# A helical minibinder against a DUF3783 protein

The target was a DUF3783 domain-containing protein from Eubacteriales. Its site lay mainly along one helix, where a phenylalanine and an isoleucine form a hydrophobic patch flanked by polar and basic residues.

Target sequence: MKETILLYNLDSAAIRNKIKFLCIQGGIHIRVVEKNQYDVPIGTLAFGKKEDMELYLRSESSEEKPSFNDPMLVFAGFTGQKLDQFLNAMRKQKIPKINLKAMLTEHNVKWDSMTLHDELAREHEAMNKK

Starting minibinder, 64 residues: DEEIIDEFFEFLRLLSKAFSEMLKRNGGGVDIEYLELLLEILVEYRKYFSEKFEEEFRRRRRRR

Co-folded model of the target and the binder:
Amino acid sequence: MKETILLYNLDSAAIRNKIKFLCIQGGIHIRVVEKNQYDVPIGTLAFGKKEDMELYLRSESSEEKPSFNDPMLVFAGFTGQKLDQFLNAMRKQKIPKINLKAMLTEHNVKWDSMTLHDELAREHEAMNKK
Amino acid sequence: DEEIIDEFFEFLRLLSKAFSEMLKRNGGGVDIEYLELLLEILVEYRKYFSEKFEEEFRRRRRRR
């Protein structure tokens, strides 16, 4: 299984492209997640086929969907060692800290991006109060 | 002035490294998925540097 990164809401082209360069260098796949995909399970976003995602997208054309604007990264198929190596490479390239980061796990694989974001944002806010 | 030039050379260094690593993994071949990703990066950087150069041009034009 190939390592994959889901990238959310990184408005700086320079920073976004540095992450893309690191992915190319490491043989890592990267997928930019659009707001109309936030209700698709994150496991499907990381490894799913295009046709599987169409079942989740059909209702979006008639309604506004919840979204968020915080930068976020999801690491799918990474070992802990590979994740540490990638995070270190990000620091060496002077990429600013991205506060919301998670690994794809058996526990969150069926969560959508809104659910994951709410959990990560809550955890980050709790850390700042201490 | 020198900041935008430094950014441009850093971009060139990152591009060269990414292409070199891609070729090494494929034994000199090209992975189309990563080539497409590199092209996306080039388009975004072209827009970025065009904006930066226009800003510098306007700054110098003010002195005339």

The binder presented two helices. F11, L14, L15 and A18 on the first, with L38 and I41 on the second, surrounded target F21, and several residues also met target I24. All structures and effects on binding were computed, not measured. Each round mutated the best design so far, called the reference, and was judged against it.

## The hydrophobic patch and its rim

Round 1 combined E10N, L15F, Y34E and Y45M, giving a better predicted binder that became the reference. N10 formed a hydrogen bond to target Q93, which glutamate had only grazed, and F15 kept leucine's contact with target F21. Position 34 exchanged packing on target I24, G27 and I28, and backbone hydrogen bonds to the latter two, for a salt bridge to target K2. M45 only brushed target N17, where tyrosine had packed. No single mutation could be credited.

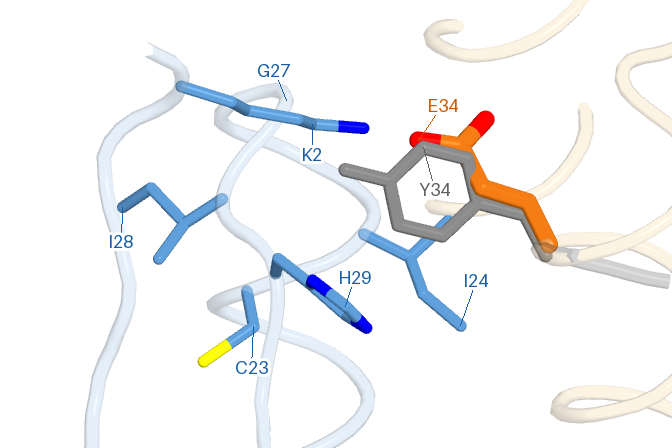
Y34E near target K2, I24, G27 and I28, with the old side chain gray, the new one orange and target residues blue. In every panel, a dashed line is a polar contact in that particular model; the text follows the consensus of the predictions, so the two can differ.

Round 2 paired R25L with E34L and produced a far poorer predicted binder, with no reliable placement on the target. Binder R25 had donated hydrogen bonds to the backbone of target I24 and Q25, while E34 had paired with target K2. A leucine side chain can do neither, although the two effects were not separated.

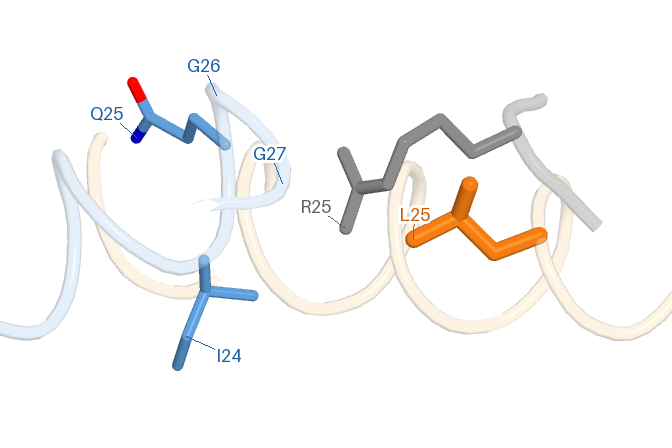
R25L beside target I24, Q25, G26 and G27.

In round 3, L38R made a far poorer predicted binder. L38 had rested against target F21 and I24, whereas the variant had no dependable binding mode. Burying a charge in this nonpolar patch was probably costly.

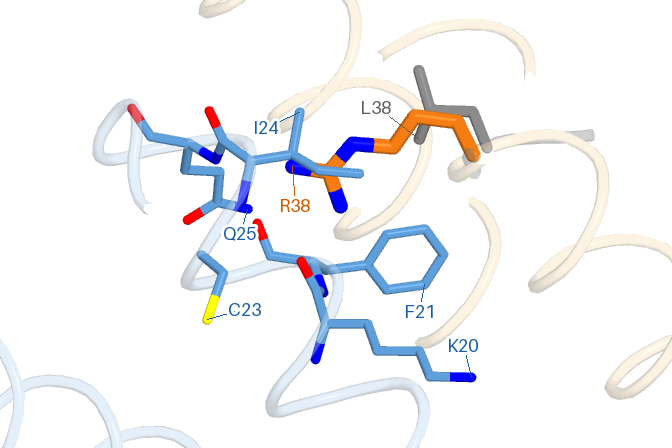
L38R near target F21 and I24, with the variant laid onto the earlier design's pose.

E34T, in round 4, left predicted binding about the same and was not kept. Threonine gave up the salt bridge to target K2 and touched target I24 instead, suggesting that the ion pair was replaceable.

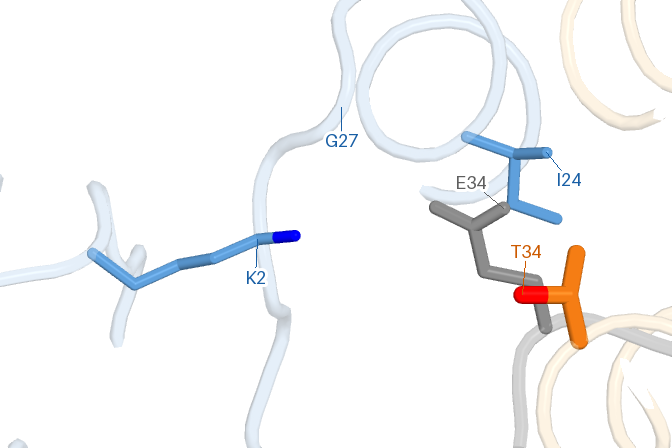
E34T with target K2, I24 and G27.

The L38W variant of round 5 was a far poorer predicted binder and could not be placed with confidence. Tryptophan is hydrophobic but much bulkier than leucine. Taken with L38R, this suggested limited room against target F21 and I24.

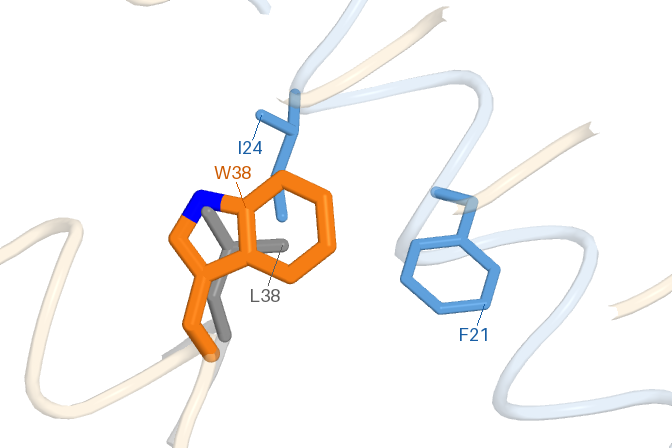
L38W beside target F21 and I24.

## The first helix opposite target Q25

Round 6 introduced L14Y, yielding a far poorer predicted binder with an uncertain pose. L14 had lain against target F21 and Q93, its backbone hydrogen-bonded to target Q25. A larger, rigid ring bearing a hydroxyl may not have fitted that space.

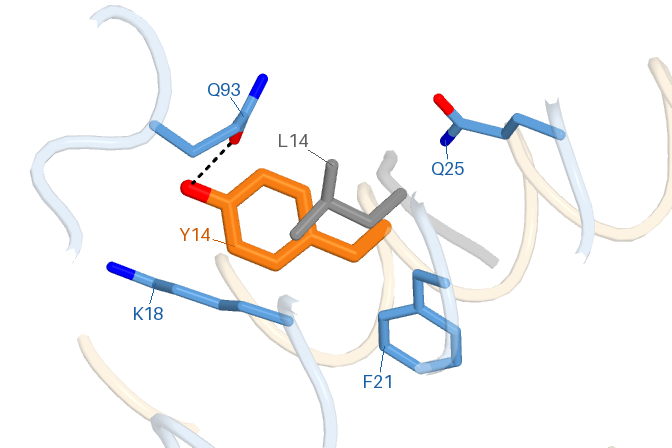
L14Y among target K18, F21, Q25 and Q93.

With A18S in round 7, the design was a better predicted binder, and the mutation was carried forward. Serine preserved alanine's contact with target I24 while adding hydrogen bonds to target Q25 and the backbone of target F21. Its hydroxyl apparently reached polar partners with little added bulk.

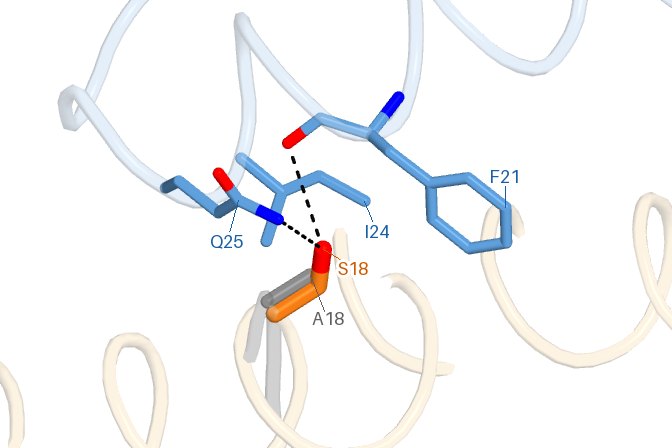
A18S with target F21, I24 and Q25.

Round 8 made E21A, and this better predicted binder became the reference. Both glutamate and alanine lay against target Q25, so the contacts did not explain the gain. Alanine's strong helix propensity may have contributed.

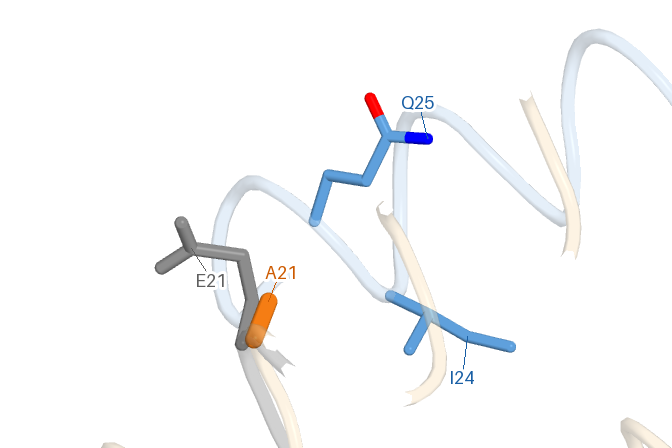
E21A near target I24 and Q25.

## Around target F21 and I24

F11Q, in round 9, gave an about equally good predicted binder, and F11 was retained. Glutamine replaced packing on target F21 with a hydrogen bond to the backbone of target A14. Binder E7 gained a salt bridge to target K18, while binder E44 lost its hydrogen bond to target N17. These changes seemed to offset one another.

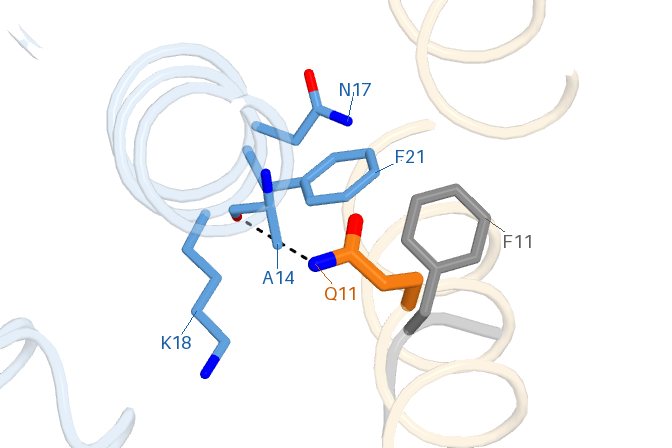
F11Q with target A14, N17, K18 and F21.

Round 10 joined E34V with R64N; the result was a better predicted binder, and both were kept. E34 by then had no persistent target contact, whereas valine packed against target I24. Binder R25 also shifted a hydrogen bond from the backbone of target I24 to that of G26. Position 64, in a loop, had no stable contact before or after, making valine the likelier contributor, though it was not tested alone.

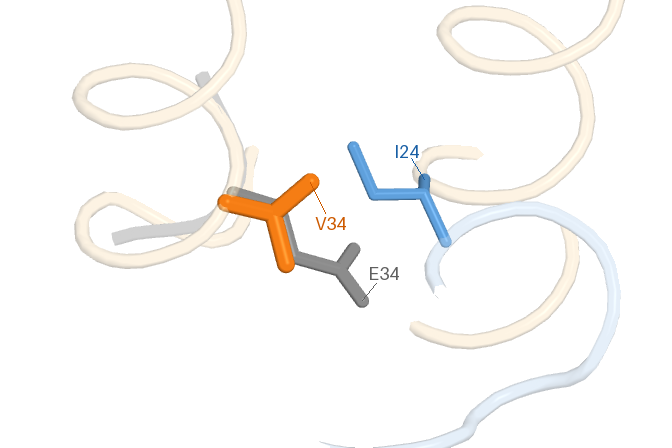
E34V beside target I24.

Together, N10I and F15H made a far poorer predicted binder in round 11, with no trustworthy pose. Isoleucine could not reproduce the hydrogen bond from N10 to target Q93, and histidine offered target F21 a more polar partner than phenylalanine. Either or both could have been responsible.

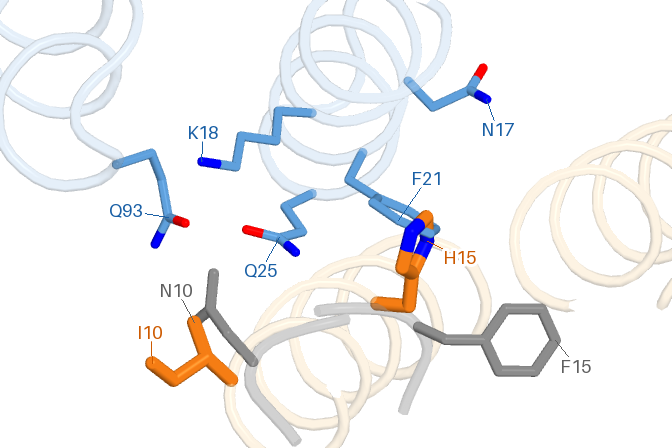
N10I and F15H near target F21 and Q93, with the variant laid onto the earlier design's pose.

## From target A14 to the central patch

In round 12, Y48M gave a poorer predicted binder. Methionine on the second helix still touched target A14, but binder S18 lost its packing against target F21, and binder M45 its packing against target A14. The tyrosine ring may have supported these neighbouring interactions better than a flexible chain.

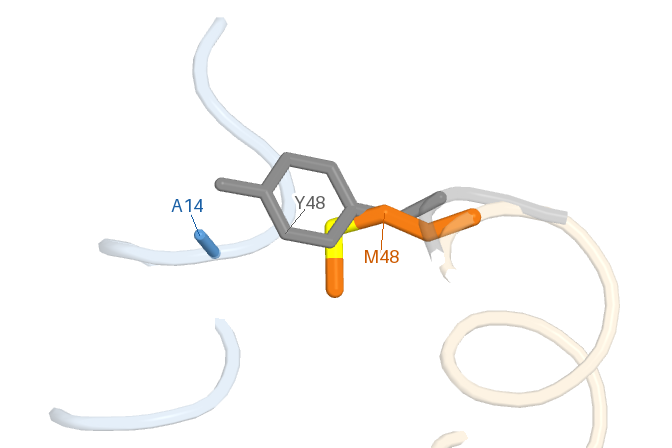
Y48M beside target A14.

Predicted binding was essentially unchanged by M45L in round 13, so the reference stood. Methionine, which now lay along target A13, A14 and N17, gave way to a leucine contacting target F21. Among the accompanying shifts, binder F11 gained contact with target A14 and K18, and binder S18 stopped packing on target F21. Either nonpolar arrangement appeared acceptable.

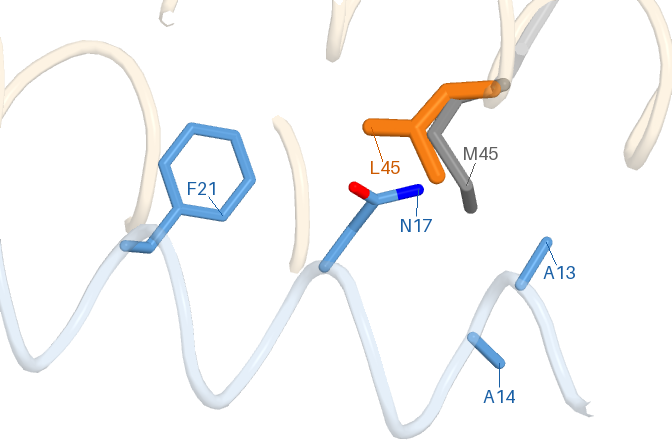
M45L with target A13, A14, N17 and F21.

Round 14 tested F11E, a far poorer predicted binder. Glutamate only skimmed target A14, N17, K18 and F21, and the hydrogen bonds from binder N10 to target Q93 and binder E44 to target N17 disappeared. Because the similarly sized glutamine had been tolerated, the charge was a likelier cause than loss of the ring, despite the nearby lysine.

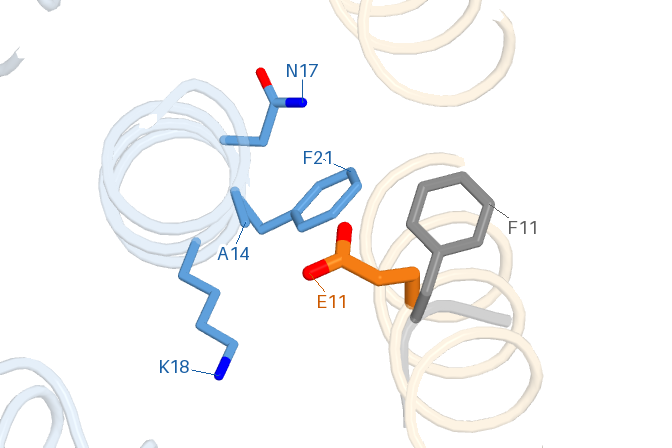
F11E among target A14, N17, K18 and F21.

Round 15 combined F11L, F15G, S18E and L38M into a far poorer predicted binder that lacked a credible pose. All the replaced residues had touched target F21. Glycine removed a side chain and tends to destabilize helices, while glutamate put bulk and charge where serine had fitted. The individual effects remained unresolved.

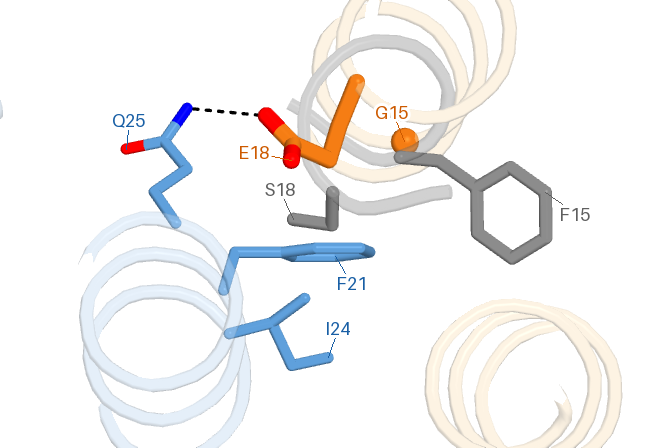
S18E and F15G near target F21, I24 and Q25.

With Y48S in round 16, the design was a far poorer predicted binder. Serine made no lasting contact where tyrosine had reached target A14. The hydrogen bond from binder N10 to target Q93 and the packing of binder S18 on target F21 were also lost. The milder loss with methionine suggested that reach and nonpolar surface both mattered here.

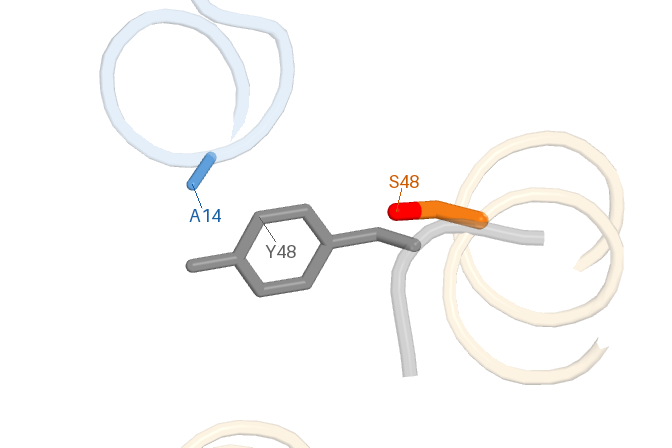
Y48S beside target A14.

F11Y, in round 17, yielded a poorer predicted binder. Tyrosine kept contact with target F21, added contacts with target A14 and K18, and hydrogen-bonded to the A14 backbone. However, binder S18 and M45 lost their packing on target F21 and A14, respectively. Accommodating the hydroxyl may have disturbed the wider fit.

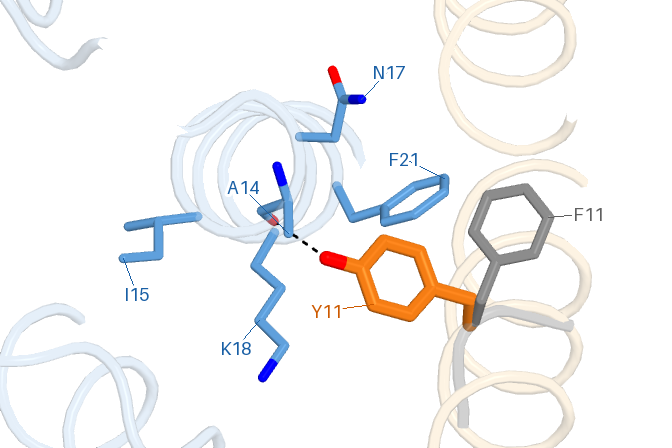
F11Y with target A14, K18 and F21.

## The interface as a whole

The best design was the reference from round 10, carrying E10N, L15F, A18S, E21A, Y34V, Y45M and R64N relative to the start. It was a far better predicted binder than the starting design, with a confidently modelled interface.

Final sequence: DEEIIDEFFNFLRLFSKSFSAMLKRNGGGVDIEVLELLLEILVEMRKYFSEKFEEEFRRRRRRN

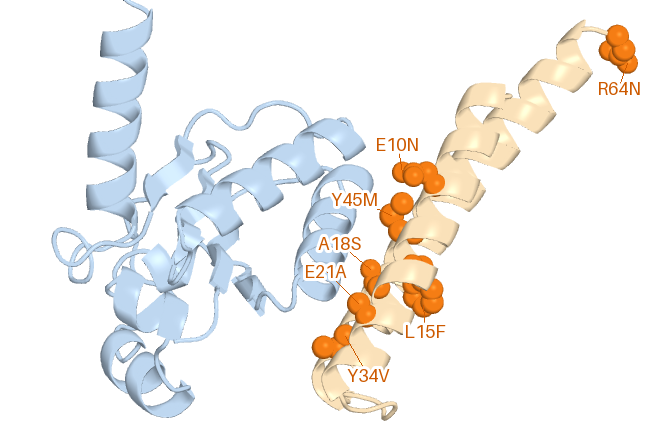
The final complex, with the target pale blue, the binder pale orange and side chains that differ from the start as orange spheres.

The predictions favored a close nonpolar fit around target F21 and I24, supplied by binder F11, L14, F15, V34, L37, L38 and I41. Near target Q25 they favored small residues, a hydrogen-bonding serine at binder position 18 and alanine at 21. Toward target A14 they favored tyrosine at 48, with methionine or leucine at 45. Polar contacts bordered this core: binder N10 with target Q93, binder R25 with the backbone of target Q25 and G26, and binder E44 with target R16 and N17, although none of these binder residues was mutated alone.

The predictions disfavored enlarging L14 or L38, placing arginine at 38 or glutamate at 11, and removing the ring at 48. Position 11 accepted phenylalanine or neutral glutamine but fared worse with tyrosine, a warning against adding local contacts at the expense of packing elsewhere.